Editing an antibody Fv against a sulfur carrier protein

The target is the molybdopterin synthase sulfur carrier subunit from Thermoproteaceae.

Target sequence: MPRVKLAGVLVALAGGRDEVVLEGATVKEILSALSSISPKLYKRVVGEDGRPRADIYIAVNDVDIRLLSGLNTPVKKDDVVLLLAYIHPG

Starting Fv, numbered sequentially along each chain: VH: QVQLVQSGAEVKKPGSSVKVSCKASGGSFRNAVISWVRQAPGQGLEYLGYIAVYYGHTRYNQKFKGRVTITADKSTSTAYMELSSLRSEDTAVYYCARLKTSSIPGQGLAYWGQGTMVTVSS VL: DVVMTQSPLSLPVTLGQPASISCRSSQSLGDGFGGNALYWFQQRPGQSPRRLIYKASIRDSGVPDRFSGSGSGTDFTLKISRVEAEDVGVYYCMQDLQIPWTFGQGTKLEIK

Predicted structure:
Amino acid sequence: MPRVKLAGVLVALAGGRDEVVLEGATVKEILSALSSISPKLYKRVVGEDGRPRADIYIAVNDVDIRLLSGLNTPVKKDDVVLLLAYIHPG
Amino acid sequence: QVQLVQSGAEVKKPGSSVKVSCKASGGSFRNAVISWVRQAPGQGLEYLGYIAVYYGHTRYNQKFKGRVTITADKSTSTAYMELSSLRSEDTAVYYCARLKTSSIPGQGLAYWGQGTMVTVSS
Amino acid sequence: DVVMTQSPLSLPVTLGQPASISCRSSQSLGDGFGGNALYWFQQRPGQSPRRLIYKASIRDSGVPDRFSGSGSGTDFTLKISRVEAEDVGVYYCMQDLQIPWTFGQGTKLEIK
Repeated sequence: MPRVKLAGVLVALAGGRDEVVLEGATVKEILSALSSISPKLYKRVVGEDGRPRADIYIAVNDVDIRLLSGLNTPVKKDDVVLLLAYIHPG
Repeated sequence: QVQLVQSGAEVKKPGSSVKVSCKASGGSFRNAVISWVRQAPGQGLEYLGYIAVYYGHTRYNQKFKGRVTITADKSTSTAYMELSSLRSEDTAVYYCARLKTSSIPGQGLAYWGQGTMVTVSS
Repeated sequence: DVVMTQSPLSLPVTLGQPASISCRSSQSLGDGFGGNALYWFQQRPGQSPRRLIYKASIRDSGVPDRFSGSGSGTDFTLKISRVEAEDVGVYYCMQDLQIPWTFGQGTKLEIK
């Protein structure tokens, strides 16, 4: 199963874990699986419209998914998905 | 550490094709995003497109629709740009460039090859 | 396409004096993460471009601290606090927010 690295405020919402293992063949499926870790984590990452919130950075193997197929980007068992919740200064 | 070494200069006739290579060393080629940029003599820089090597995913500047093809060979750590139906205005230095591996956004075109002069002469 | 407009296009500078280059984009370059998708490149005569600045204001490793970038949204500036002979070349801004990624026209910096 792919590794999912969490950064920023997401670590606290995952009970202090900065890495979890989730099932999913696409980024979208990985995001859906976040609710199995914590409903708060899922809601922080995925908005009410079912899309990632505007301040969530998503990469697969250090490549921004916006350079790939977005939420439809394939995720293989050895891949690393990064989720980063950016915190604005100030 | 990351180095990009390109193939040598080429002289081509109009209507032909050219394929420029870009051999990468240092860093993980598997995770690389390799871009191609050109520069006509005395002119500025113009973006052609990229390949995300792991997925084979490509995006092209629409200006070159159907004439540019970007590929990669993982076994040799080499990216390629092929430009077809060459015209005199395609005379330029062609560069490959690589994104820095990124855990944060905004890290594009960190490493550049030495450039390949392509001259299209009728 | 996002249009990138540099000024000036030619910049003669006395050695040791400051230089300032403006880059304006046709749309905001805010990346949604508190940064800006703007880069500065230096191309010395006969050489490949070299990245100087990324995220509008962060210097690349090995870039002298006399180079600084600033700005946000649509208006960006590259400054050289004290121009040295090795700074001769053409400077380009670039955006990578939208494909195609686009460059400014270039600013040719020369020593008077």

All structures and outcomes here are computed predictions, with nothing measured in a lab.

1. What follows from heavy-chain Y to V at position 50 and A to Y at position 52? Y50 rests against target L67 and hydrogen-bonds to its backbone, while A52 grazes target L68. The pair is predicted to be very harmful and is dropped. No reliable pose emerges, so lost ring contacts and crowding at position 52 are only possible causes.

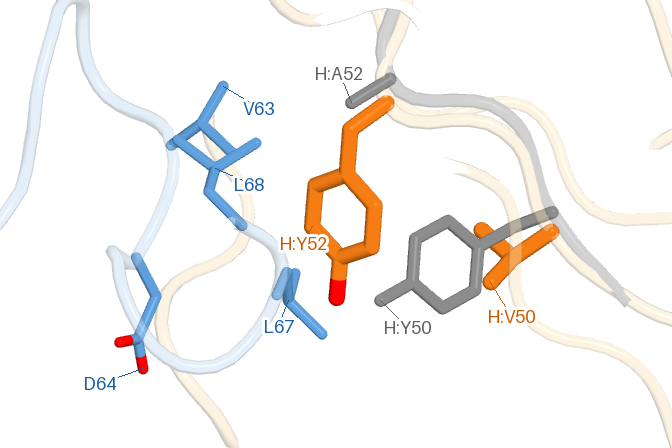
Heavy-chain Y to V at position 50 and A to Y at position 52 are overlaid on the earlier pose, with old side chains gray, new ones orange and target V63, D64, L67 and L68 blue. Dashes in these pictures mark polar contacts in a single prediction; only those that persist from model to model count as bonds in the text.

2. How does heavy-chain V to L at position 33 fare with light-chain D to P at position 31? V33 sits against target V63, and D31 brushes target R66. Predicted affinity is lower, so neither edit stays. The leucine meets target L67 instead of V63, the proline has no stable contact, and light-chain F33 gains target A54. Either the shifted packing or a stiffer loop could be responsible.

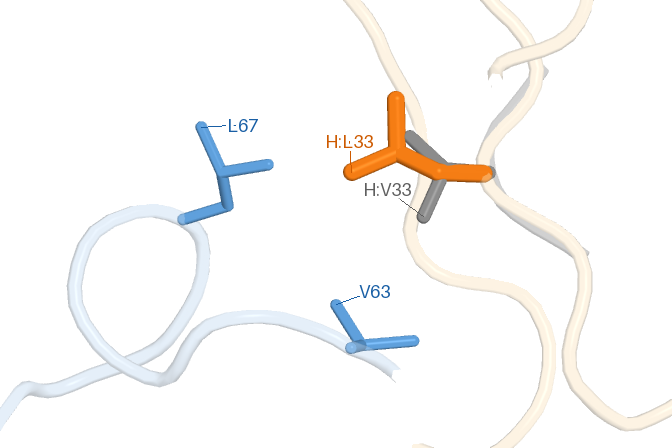
Heavy-chain V to L at position 33 appears with target V63 and L67.

3. What about heavy-chain S to G at position 102? The serine only skims target Y57 and D62. This edit is predicted to boost binding, and the variant becomes the current lead. The glycine backbone hydrogen-bonds to target Y57 and to the backbone of target D62, probably because losing the side chain lets the loop settle closer.

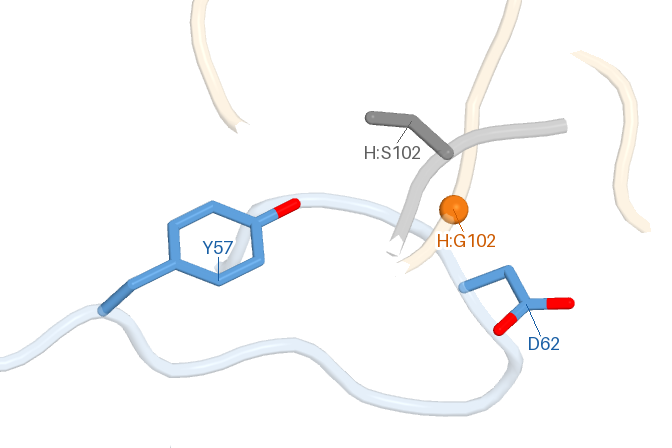
Heavy-chain S to G at position 102 appears with target Y57 and D62.

4. What do heavy-chain N to L at position 31 and Y to E at position 54 do? N31 lightly contacts target N61 and V63, while Y54 packs against and hydrogen-bonds to target D79. Together they are predicted to diminish binding and are discarded. The leucine meets target N61 and the glutamate forms a salt bridge with target K76, but heavy-chain Y55 loses target V60 and D79. Placing a negative charge near that aspartate may cost more than the bridge returns.

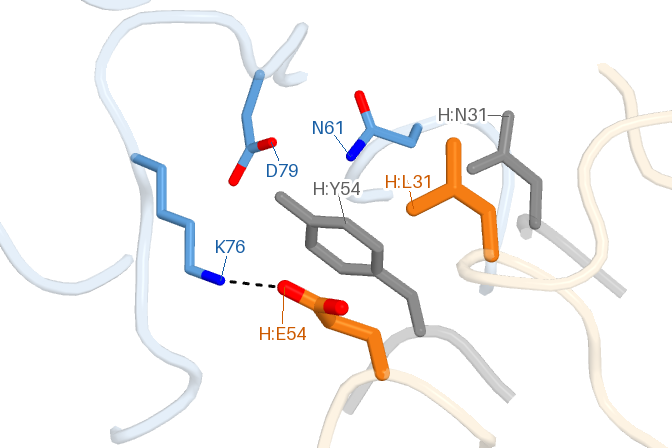
Heavy-chain N to L at position 31 and Y to E at position 54 appear with target N61, K76 and D79.

5. Does light-chain D to Q at position 31 matter? The aspartate has marginal contact with target R66. The edit is predicted to be harmless, and the current lead stands. Glutamine finds no lasting partner, and some packing on target Y86 and L67 disappears elsewhere. The contacts do not explain why those losses are tolerated.

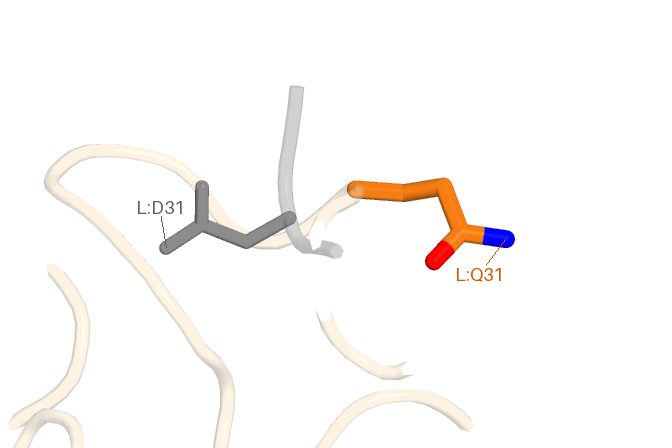
Light-chain D to Q at position 31 is shown with no target residue near enough to draw.

6. What happens with heavy-chain V to I at position 33 plus light-chain K to N at position 55? V33 leans on target V63, and K55 just reaches target Y86. Predicted affinity is much lower, and both are left behind. Isoleucine spans target V63 and L67, while asparagine holds no steady contact. Heavy-chain Y55 loses target V60, and heavy-chain P105 loses target Y86. Extra bulk at position 33 may displace neighbors, though removing the lysine could also matter.

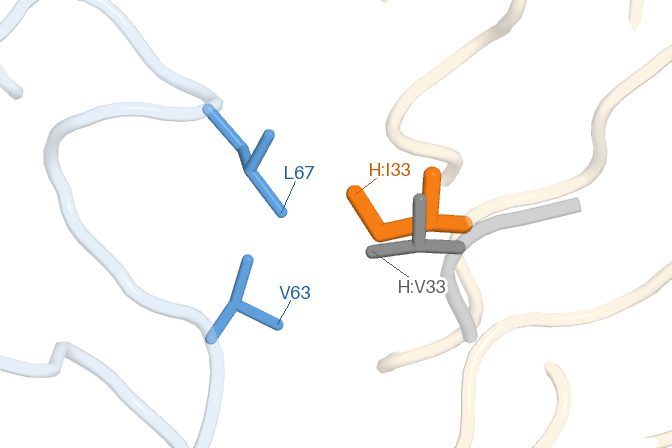
Heavy-chain V to I at position 33 appears with target V63 and L67.

7. How do heavy-chain Y to W at position 50 and S to M at position 103 play out? Y50 holds target L67 through packing and a backbone hydrogen bond, and S103 skirts target Y57, L82 and L84. This step is predicted to diminish binding sharply and is not kept. Its pose is too uncertain to read. As in step 1, replacing Y50 is a suspect, but neither step isolates it.

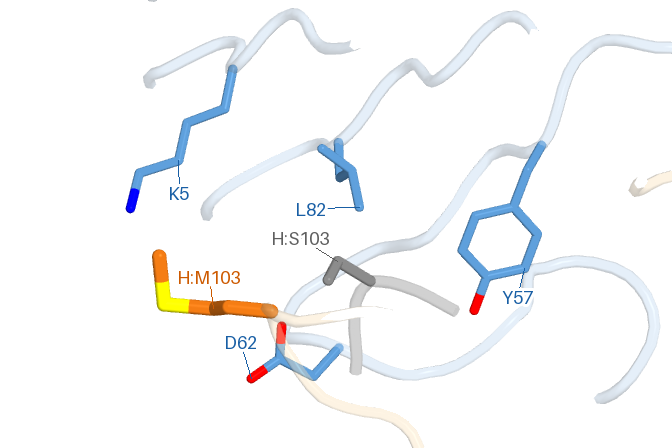
Heavy-chain S to M at position 103 is overlaid on the earlier pose with target K5, Y57, D62 and L82.

8. What comes of heavy-chain H to Y at position 57 and I to E at position 104? H57 lies against target L68 and hydrogen-bonds to its backbone, while I104 grazes target Y57. Predicted affinity is about the same, leaving the current lead in place. The new tyrosine keeps the packing without the hydrogen bond, and the glutamate backbone bonds to target Y57. Loss and gain may cancel, or both may be minor.

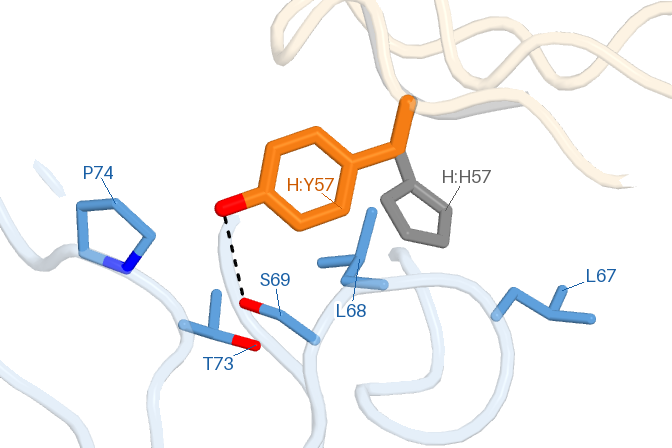
Heavy-chain H to Y at position 57 appears with target L67, L68, S69, T73 and P74.

9. What if heavy-chain Y to H at position 55 accompanies light-chain F to Y at position 33? Y55 covers target V60, L68, T73 and P74, hydrogen-bonding to target D79 and the P74 backbone. F33 lies across target D55, I56, Y57, R66 and Y86. The pair is predicted to be helpful and joins the current lead. Histidine bonds to the target V60 backbone and nestles among target V60, V63 and L68. Tyrosine keeps the phenylalanine's packing, and its backbone bonds to target H88. Either new polar contact might contribute.

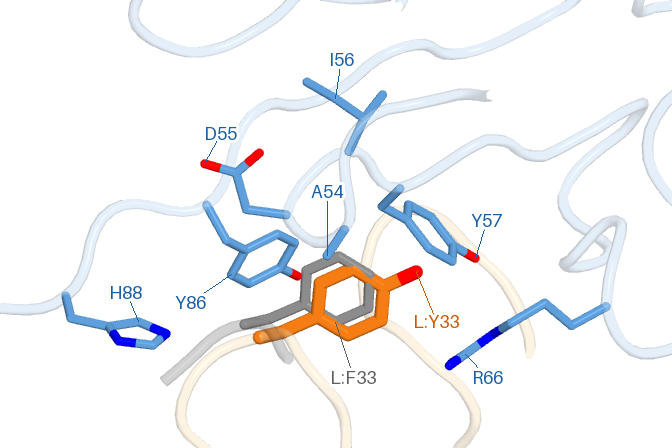
Light-chain F to Y at position 33 appears with target A54, D55, I56, Y57, R66, Y86 and H88.

10. What does heavy-chain I to E at position 104 do alone? The isoleucine only brushes target Y57 and Y86. The edit is predicted to be harmless but is not adopted. Glutamate touches the same residues just as faintly, suggesting that this side chain contributes little here.

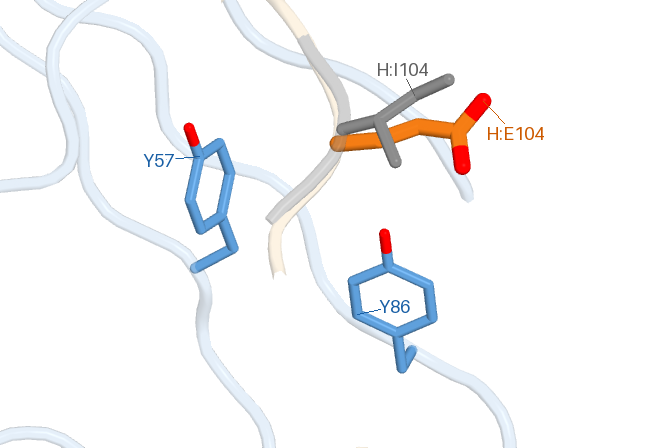
Heavy-chain I to E at position 104 appears with target Y57 and Y86.

11. How about heavy-chain H to Y at position 55 with S to Y at position 103? H55 contacts target V60, V63 and L68 and bonds to the V60 backbone, while S103 skims target Y57, L82, L84 and Y86. The combination is predicted to be harmful and is set aside. Y55 returns to the target P74 backbone. Y103 meets target L67 and pairs backbones with target D62 and D64, but heavy-chain G102 loses its hydrogen bonds. That rearrangement may undo the gain of step 3, although the reversal at position 55 could share the blame.

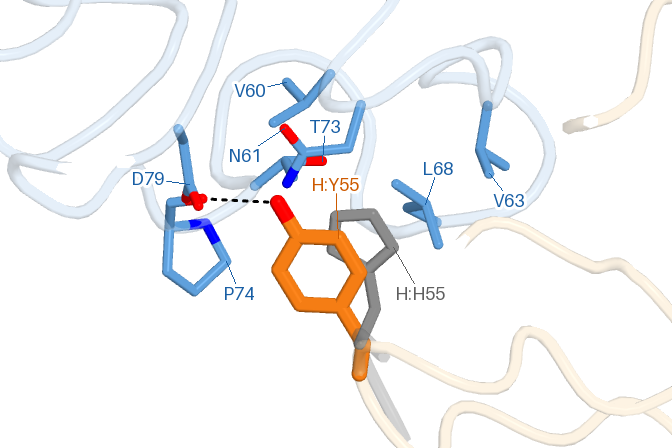
Heavy-chain H to Y at position 55 appears with target residues including V60, V63, L68, T73 and P74.

12. What results from heavy-chain H to V at position 57 and light-chain G to K at position 32? H57 packs against target L68 and bonds to its backbone, and G32 hardly reaches target A54, D55 and H88. Predicted affinity is higher, so both enter the current lead. Valine still rests on target L68, whose backbone now bonds to heavy-chain R59. Lysine lies against target A54 and hydrogen-bonds to the target I56 backbone, while light-chain Y33 pairs backbones with target H88. These gains seem to outweigh contacts lost at target D62, R66 and I56, but neither edit can be credited alone.

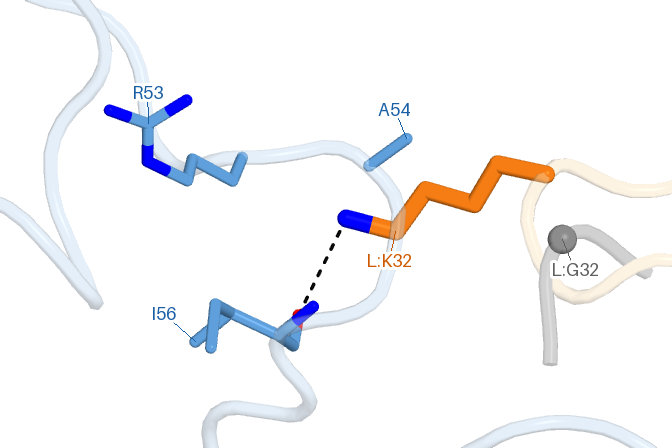
Light-chain G to K at position 32 appears with target R53, A54 and I56.

13. What is the effect of heavy-chain N to S at position 31? The asparagine now sits against target N61 and hydrogen-bonds to target D62. Predicted binding is essentially unchanged, and asparagine stays. Serine only grazes target N61, D62 and V63, so the former contacts appear dispensable.

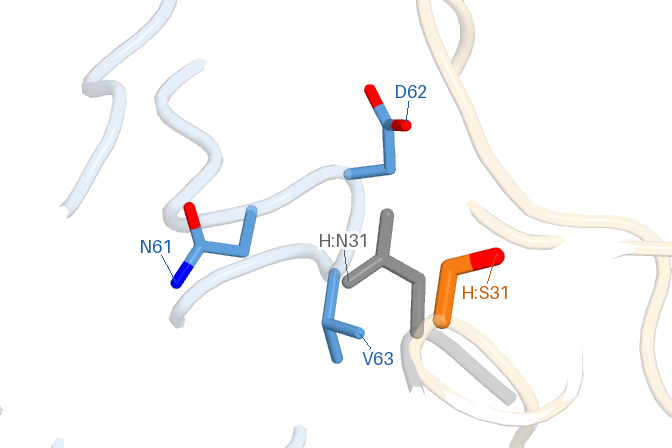
Heavy-chain N to S at position 31 appears with target N61, D62 and V63.

14. How does heavy-chain S to T at position 103 fare? The serine faintly touches target Y57, L82 and L84. The edit is predicted to be harmless and is not carried forward. Threonine packs against target L82, but its extra methyl group probably buries too little surface to matter.

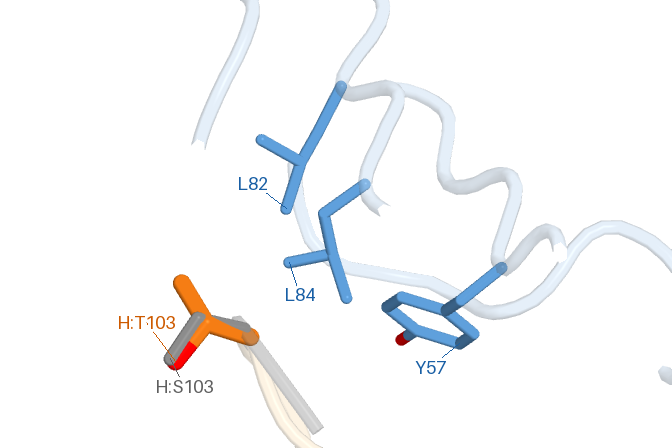
Heavy-chain S to T at position 103 appears with target Y57, L82 and L84.

15. What happens with light-chain G to T at position 35? The glycine just brushes target H88. Predicted affinity holds about level, and the current lead remains. Threonine presses against that histidine, but light-chain Y33 loses its backbone bond there and heavy-chain I104 loses target Y86, plausibly an even trade.

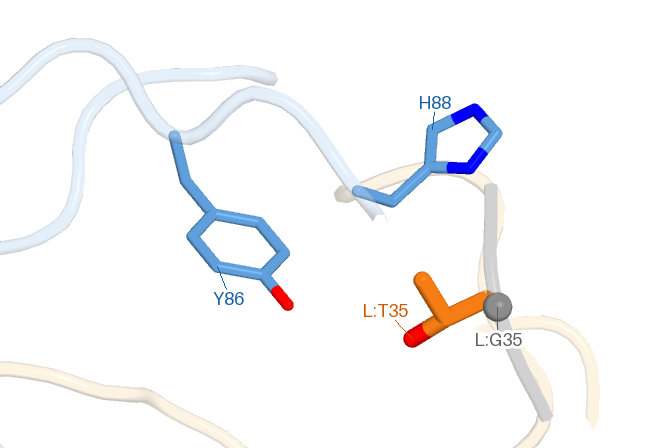
Light-chain G to T at position 35 appears with target Y86 and H88.

The best design comes from step 12, with predicted affinity far higher than at the start. Its heavy-chain edits are Y to H at position 55, H to V at position 57 and S to G at position 102. Its light-chain edits are G to K at position 32 and F to Y at position 33.

Final Fv: VH: QVQLVQSGAEVKKPGSSVKVSCKASGGSFRNAVISWVRQAPGQGLEYLGYIAVYHGVTRYNQKFKGRVTITADKSTSTAYMELSSLRSEDTAVYYCARLKTGSIPGQGLAYWGQGTMVTVSS VL: DVVMTQSPLSLPVTLGQPASISCRSSQSLGDKYGGNALYWFQQRPGQSPRRLIYKASIRDSGVPDRFSGSGSGTDFTLKISRVEAEDVGVYYCMQDLQIPWTFGQGTKLEIK

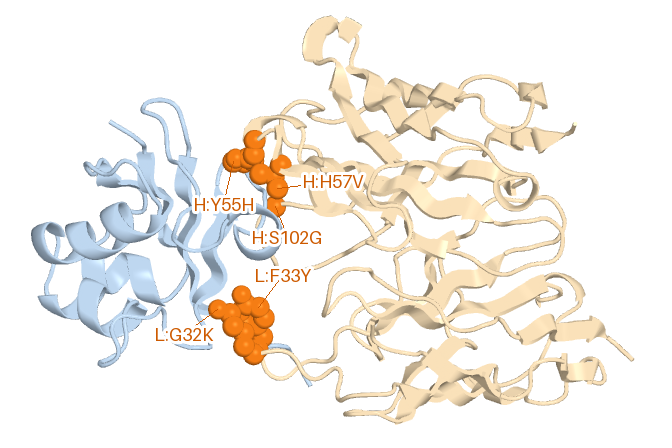
The whole final complex shows the target in pale blue, the binder in pale orange and side chains that differ from the start as orange spheres.

Against this target, the predictions favor close packing combined with hydrogen bonds involving the backbone. The target's hydrophobic V60, V63, L67 and L68 suit compact heavy-chain V33 and V57 alongside the polar rings of heavy-chain Y50 and H55, while heavy-chain Y54 offers a hydrogen bond to target D79. Glycine at heavy-chain position 102, the only gain traced to a single edit, bonds through its backbone to target Y57 and D62. A long light-chain K32 reaches target A54 and I56, and aromatic light-chain Y33 covers target D55, Y57 and Y86.

The predictions tolerate serine at heavy-chain position 31, threonine at 103 and glutamate at 104. On the less certain evidence of paired edits, they disfavor replacing heavy-chain Y50, enlarging heavy-chain V33, making heavy-chain position 54 acidic or putting a bulky side chain at heavy-chain position 103.